The binder covers a surface of a bacterial BrnT family toxin where a β-sheet meets a helix. The strands offer exposed backbone groups and a mix of nonpolar and charged side chains, while the helix is rich in arginine and lysine. All structures and binding outcomes here are computed, not measured.

Target sequence: MYNKLRIVFDPEKDKQNQIKHQGVSLIEAVDFDWCEAVYIKDKRRDYGEHRVIAFGILNNRLFVVVFVDRENERRVISLRKANFREVKRYAQT

Starting minibinder, 63 residues: MSEEEKEEAREYIRKMFKKLGREPTEEDLEEFVEDVELNPGKTLEKIAYGYLAQKPGVNPDQF

Co-folded model of the target and the binder:
Amino acid sequence: MYNKLRIVFDPEKDKQNQIKHQGVSLIEAVDFDWCEAVYIKDKRRDYGEHRVIAFGILNNRLFVVVFVDRENERRVISLRKANFREVKRYAQT
Amino acid sequence: MSEEEKEEAREYIRKMFKKLGREPTEEDLEEFVEDVELNPGKTLEKIAYGYLAQKPGVNPDQF
């Protein structure tokens, strides 16, 4: 049984995400399939916090979510559609 | 994860690196083990694709 964390996000980050990612709002992470997602630690930079990347389904499409967990909250930082290569890899497995 | 399971994960990713023409560092192996621990119930193959995709210089079309 997975633990459900309350999804939270910064409204300024949500605004930026919608501009950058074709109108996708961070609130949609509420419907992301966290249970079946694949999780990878985000080691691309030293963010001063433990960011995680999740690959999973939202609205019957593969999405990529970047987030940080704290106690009872999951802070979503970005949400975007997976690109062609990511979709191809996910389908192969 | 048991130490046996961790060693299986290390061996799996080591083989993947060799297919790419590379030798992994000890840090690379431990990073993969950490990702495996984040994904109970997922196959090593599925986790490895995600892990390698975020590595610099990896061509995803190679595997």

The binder's second helix and the loop after it run along target residues A37 to K43. Its third helix and tail reach across to target R89, Y90 and T93. Each round mutates the baseline, meaning the best design so far.

Round 1 makes E to A at position 34, E to M at position 45 and G to S at position 50. Compared with the baseline, this is predicted to reduce affinity sharply, leaving no reliable bound arrangement. Binder E34 loses its salt bridges to target K41 and K43, a plausible cost, but the mutations beside target T93 (position 45) and I40 (position 50) may contribute.

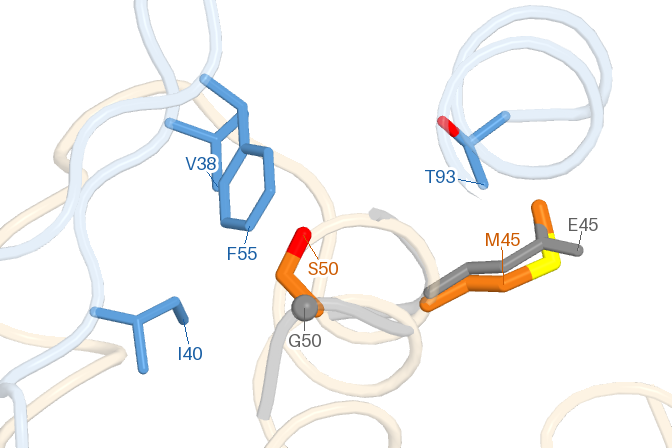
G to S at position 50 and E to M at position 45, old side chains gray and new orange, with target V38, I40, F55 and T93 in blue. Dashes in these pictures mark polar contacts in a single prediction; the text follows the consensus of the predictions, so the two can differ.

Round 2 makes P to F at position 60 and D to E at position 61. Next to the baseline, the variant is predicted to bind far worse. In the binder's tail, P60 makes a backbone hydrogen bond to target R89, and D61 grazes R85 and R89. The variant cannot be placed with confidence, so the cause stays open and the starting design stands.

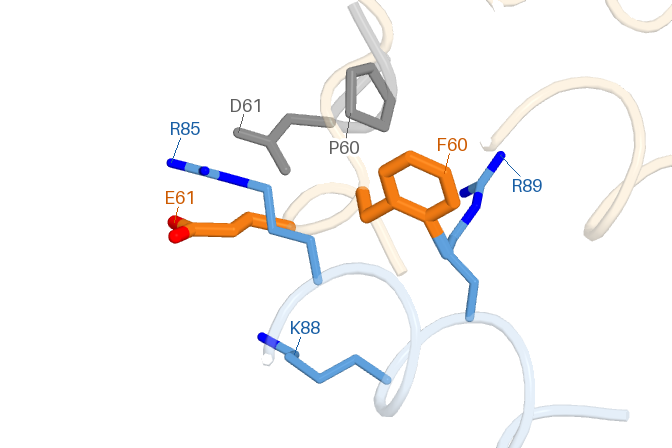
P to F at position 60 and D to E at position 61, with target R85, K88 and R89.

With G to Y at position 50, in round 3, the binder is expected to hold the target more firmly. This third-helix glycine hardly reaches target I40, whereas tyrosine packs against V38, I40, F55, R89 and Y90. The ring probably fills a largely nonpolar space between the target's sheet and helix. Binder L38 also gains packing on I40 and Q54 a hydrogen bond to the K41 backbone, while binder E45 and K46 lose packing on T93 and Y90, respectively. This becomes the baseline.

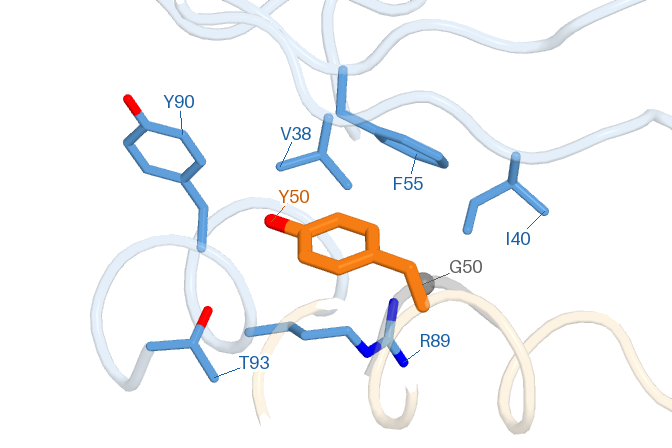
G to Y at position 50, with target V38, I40, F55, R89 and Y90.

In round 4, the computed verdict on A to S at position 48 and P to K at position 60 is improved binding. Position 48 has no lasting target contact either way. Binder P60 by now only brushes target R85 and R89, whereas K60 makes a backbone hydrogen bond to R85. The salt bridge to target K43 also passes from binder E34 to D35. The tail may sit better, though neither mutation is tested alone. Both carry forward.

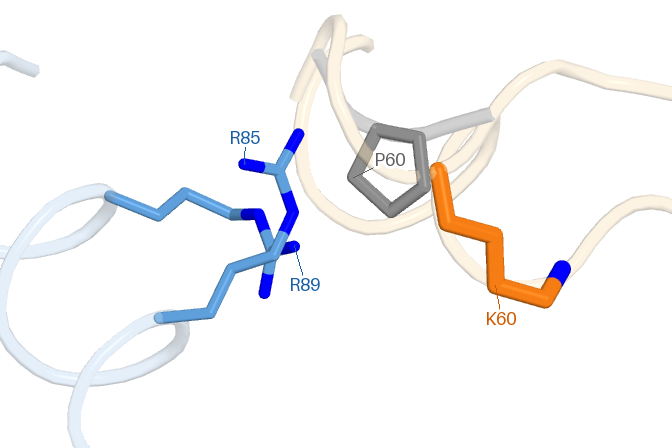
P to K at position 60, with target R85 and R89.

If K to Q at position 42 and Y to S at position 49 are made, as in round 5, the binder is expected to bind worse. Binder Q42 gives up lysine's hydrogen bond to the target A37 backbone and its packing on V38. Binder S49 keeps target R89 but loses T93, probably for lack of reach. Either loss could matter, and neither mutation is kept.

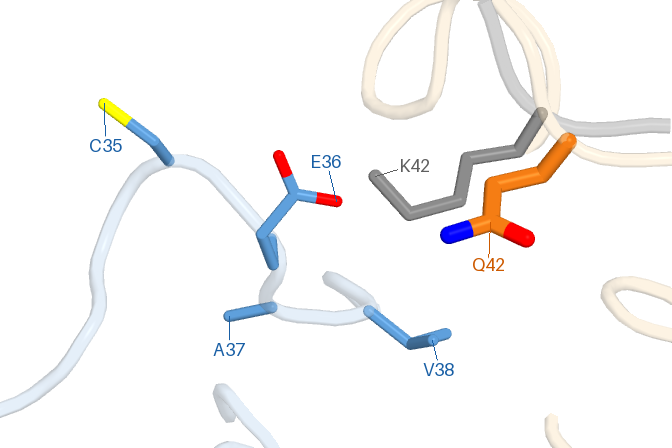
K to Q at position 42, with target E36, A37 and V38.

Round 6, Y to A at position 51, amounts to a large loss in predicted binding, with no dependable complex. Binder Y51 only skims target I40, so direct contact explains little. The ring may instead support the binder's own fold, and it stays.

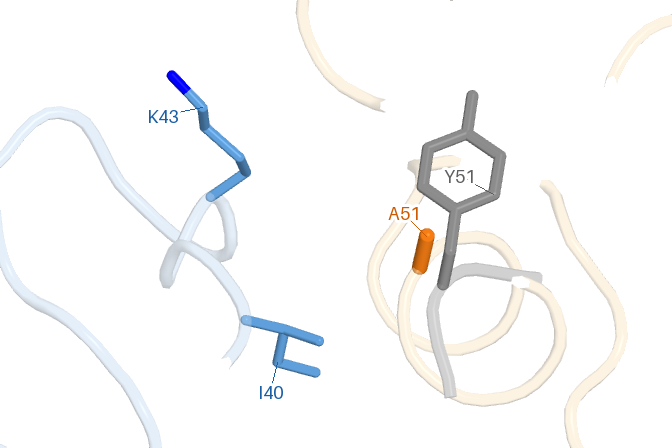
Y to A at position 51, with target I40 and K43.

In round 7, T to S at position 43 is predicted to roughly preserve the baseline's affinity. Neither side chain in this binder loop steadily touches the target, so the missing methyl group appears to matter little. The baseline keeps threonine.

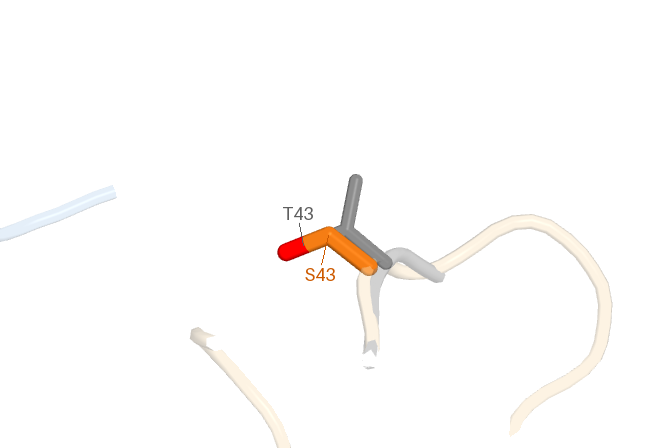
T to S at position 43, with no target residue near enough to draw.

Round 8 makes I to D at position 47. Next to the baseline, the variant is modelled as binding far worse, without a trustworthy placement. Binder I47 scarcely meets target I40, so the likelier cause is a charge placed where the third helix needs nonpolar packing. Isoleucine remains.

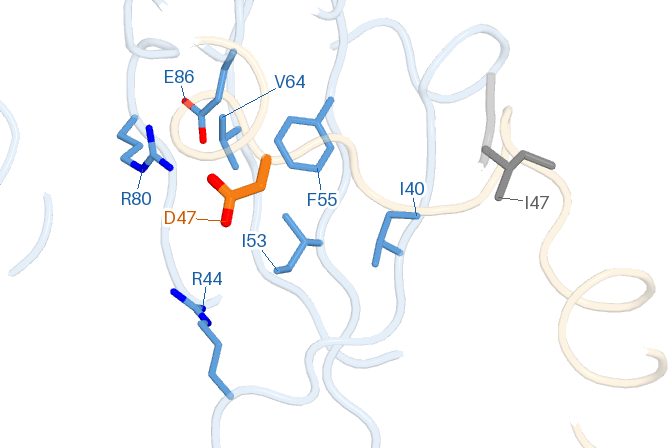
I to D at position 47, overlaid on the baseline pose, with target residues including I40, I53 and F55.

With A to Y at position 53 and K to R at position 60, in round 9, the binder is predicted to hold the target much less firmly. Where binder A53 just grazes target R89, tyrosine hydrogen-bonds to N83 and packs against R85 and E86. The backbone bond from position 60 moves from R85 to R89. New contacts need not be favorable, and the bulk may displace the tail. Both mutations are dropped.

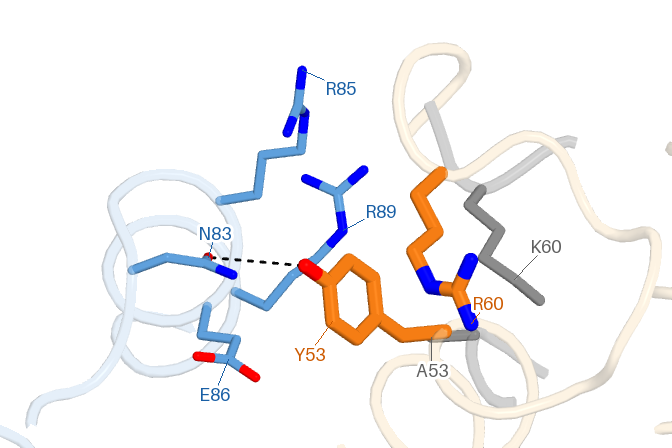
A to Y at position 53 and K to R at position 60, with target N83, R85, E86 and R89.

Round 10 combines N to A at position 39, K to R at position 42 and K to W at position 46. The computed verdict is greatly reduced binding, with no credible docking. Alanine cannot replace the side-chain hydrogen bond from binder N39 to the target Y39 backbone. Tryptophan may crowd the place of binder K46 between target V38 and T93, and arginine may disturb the bond to A37. The baseline holds.

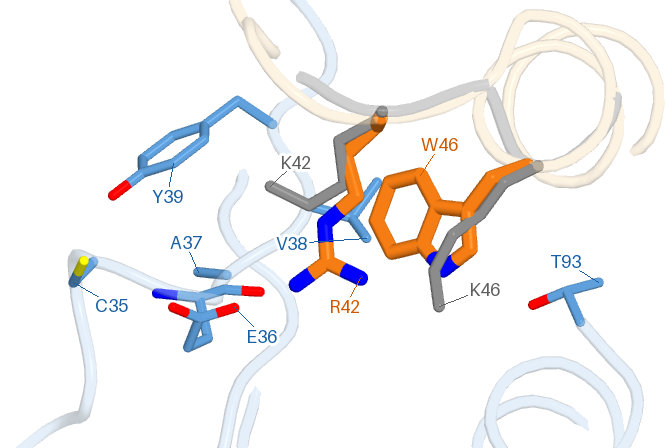
K to W at position 46 and K to R at position 42, overlaid on the baseline pose, with target A37, V38, Y39 and T93.

If L to Y at position 38 is made, in round 11, the binder is expected to bind far worse. Leucine rests on target Y39, I40 and K41, while tyrosine keeps only Y39 and reaches V52. Binder D35 loses its salt bridge to K43, and Y50 picks up bonds to the target's helix. The larger ring seems to shift the binder on the strand, and leucine is retained.

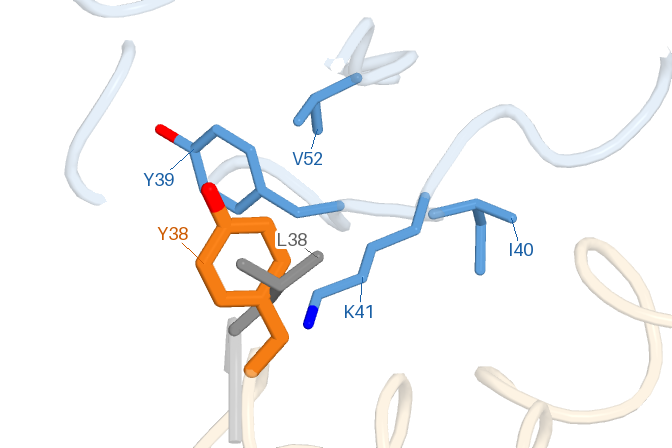
L to Y at position 38, with target Y39, I40, K41 and V52.

Round 12 makes E to K at position 31, K to M at position 46 and Q to E at position 54. Together they are a heavy loss for predicted binding. Position 31 still lies against target K43, while M46 keeps T93 but loses V38. Binder Q54 touches the target only lightly, whereas E54 packs on I40 and brings its negative charge near target E86. Repulsion is a reasonable suspect, though not isolated. The set is discarded.

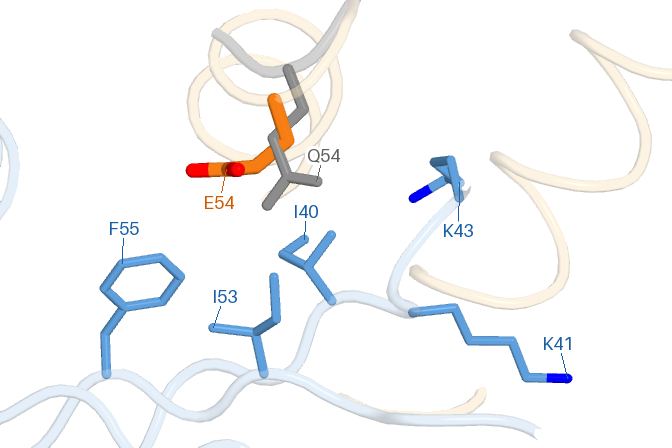
Q to E at position 54, with target I40, K41, K43, I53 and F55.

Round 13 makes Y to F at position 51, K to P at position 60 and D to E at position 61. Compared with the baseline, this is predicted to reduce affinity. Binder F51 skims target I40 as tyrosine does, but P60 loses the backbone bond to R85, and E61 loses a faint contact there. This fits a contribution from K60 without proving it. The baseline is unchanged.

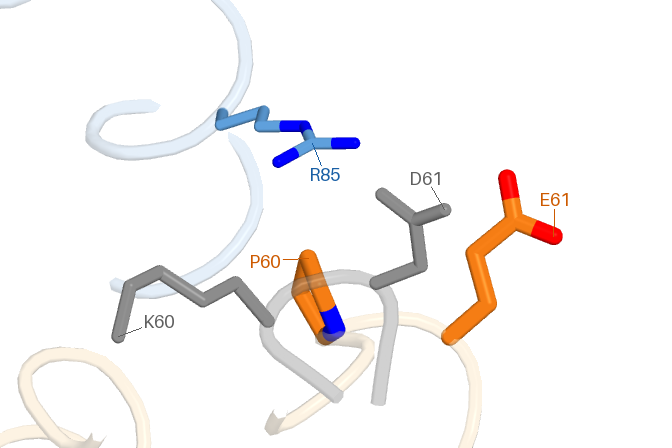
K to P at position 60 and D to E at position 61, with target R85.

Round 14 makes E to D at position 34, N to D at position 39 and Y to R at position 49. Next to the baseline, the variant is predicted to bind far worse, and its placement is uncertain. The shorter D34 may miss target K41, D39 lacks the amide that can donate to the Y39 backbone, and R49 puts positive charge beside target R89. Their effects cannot be separated, and none is kept.

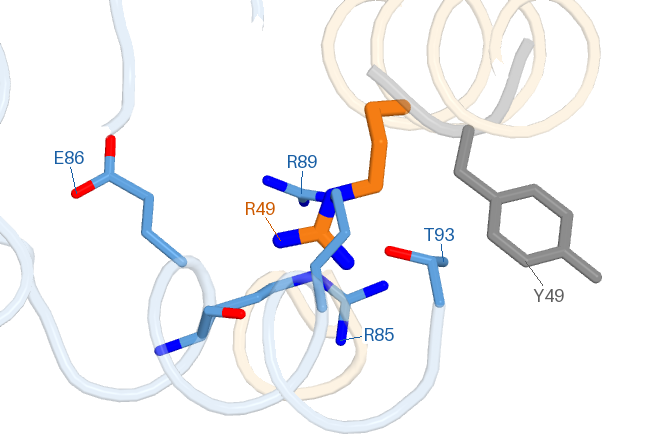
Y to R at position 49, overlaid on the baseline pose, with target R85, E86, R89 and T93.

With E to K at position 31 alone, in round 15, the binder is expected to hold the target about as firmly. Either side chain lies against target K43, and new bonds from binder K46 to the backbone of Y90 and Q92 bring no clear benefit. The loss in round 12 therefore probably involves position 46, position 54 or both. E31 stays.

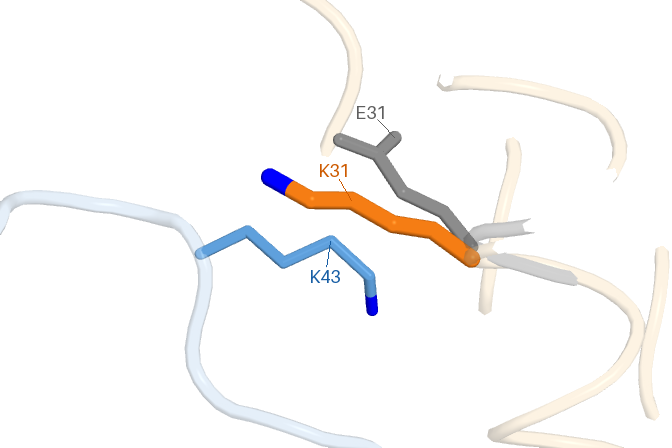
E to K at position 31, with target K43.

Round 16 combines N to F at position 39, K to H at position 46 and A to Y at position 53. The modelled verdict is severely reduced binding, with no reliable complex. Phenylalanine cannot make asparagine's bond to target Y39, and the other rings may fit poorly near V38, T93 and R89. The baseline stands.

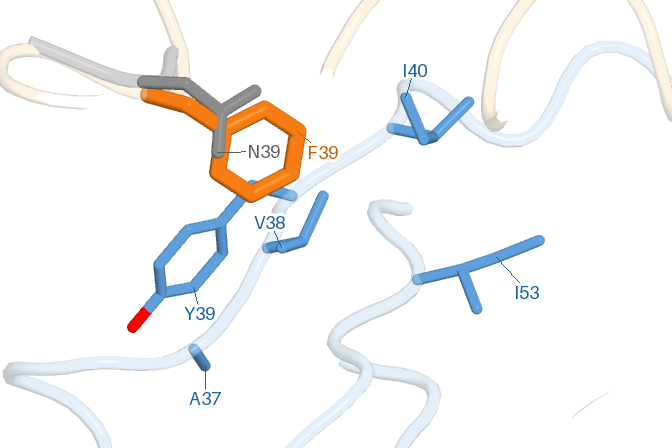
N to F at position 39, overlaid on the baseline pose, with target V38, Y39 and I40.

If K to Y at position 42, A to Y at position 53 and K to Y at position 60 are made, in round 17, the binder is predicted to bind far worse. Binder Y42 bonds to the backbone of target E36 instead of A37, Y53 leans on E86, and Y60 trades the R85 bond for packing on R89. Binder Y50 loses R89 and D35 its salt bridge, suggesting that the added rings disturb the existing fit. All are dropped.

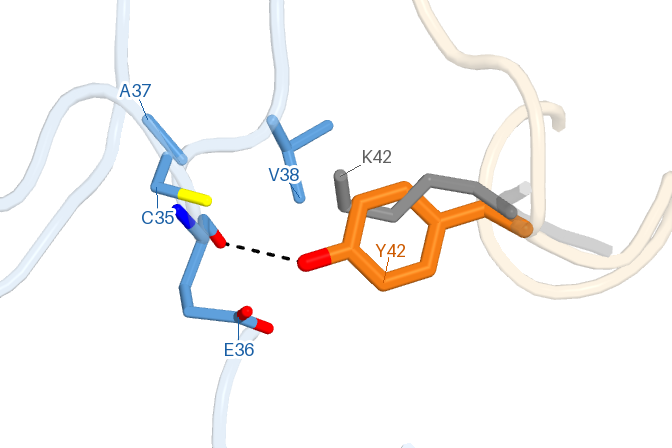
K to Y at position 42, with target E36, A37 and V38.

Round 18 makes K to F at position 42, Y to K at position 50 and A to E at position 53. This counts as a large loss in computed binding, with no convincing bound arrangement. Lysine replaces the ring lying on target V38, I40 and F55 with a charge, a likely penalty. Binder F42 also lacks a side-chain donor for A37, and E53 may be repelled by target E86. Nothing carries forward.

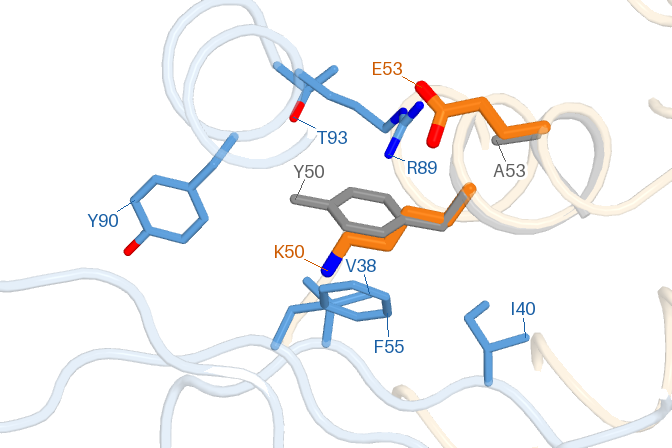
Y to K at position 50 and A to E at position 53, overlaid on the baseline pose, with target V38, I40, F55 and R89.

Round 19 makes E to K at position 37, K to S at position 42 and D to E at position 61. Compared with the baseline, this is predicted to enhance affinity. Binder position 37 has no steady target contact either way, S42 gives up target A37 and V38, and E61 merely brushes K88 as well as R85. The contacts do not explain the gain. All three mutations are kept.

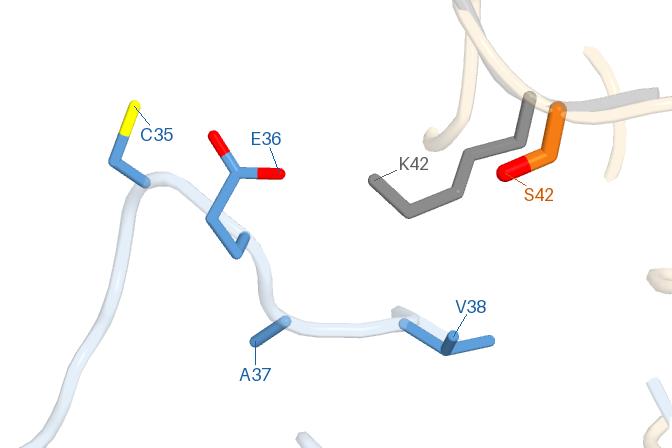
K to S at position 42, with target E36, A37 and V38.

The round 19 design is the best overall and is predicted to bind far better than the start, in a confidently modelled complex. It carries K37, S42, S48, Y50, K60 and E61.

Final sequence: MSEEEKEEAREYIRKMFKKLGREPTEEDLEEFVEDVKLNPGSTLEKISYYYLAQKPGVNKEQF

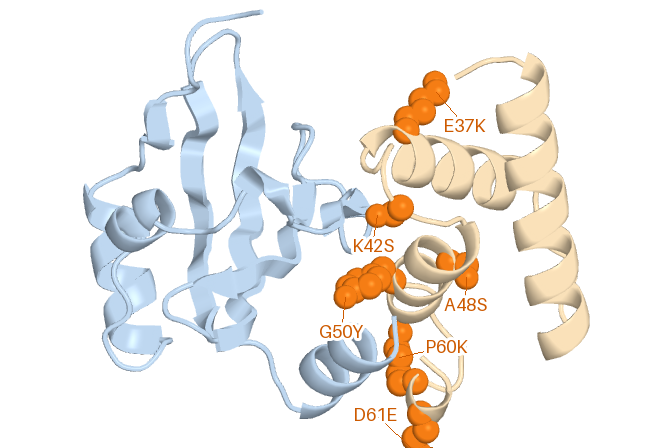
The whole final complex, target pale blue and binder pale orange, with side chains that differ from the start as orange spheres.

The predictions favor a binder that follows the target's strand and fills the space beside its helix. The clearest gain is tyrosine at position 50, against target V38, I40, F55 and R89. Along the strand, they favor leucine at position 38 and the polar side chains D35, N39 and Q54, which hydrogen-bond to the backbone of target Y39, K41 and K43. Toward the helix, binder K46 and aromatic Y49 rest on T93, Y49 also covers R89, and K60 and F63 tie the tail to R85 and R89 through backbone bonds. Binder I47 and Y51 appear to supply needed bulk despite little target contact, while positions 31 and 43 tolerate the changes tried and lysine at position 42 can be spared.

They disfavor tyrosine at position 38, aspartate at 47 and alanine at 51. On the weaker evidence of combined mutations, they also argue against replacing N39, K46 or Y49, enlarging A53, putting a charge at position 50, or bringing an acid near target E86.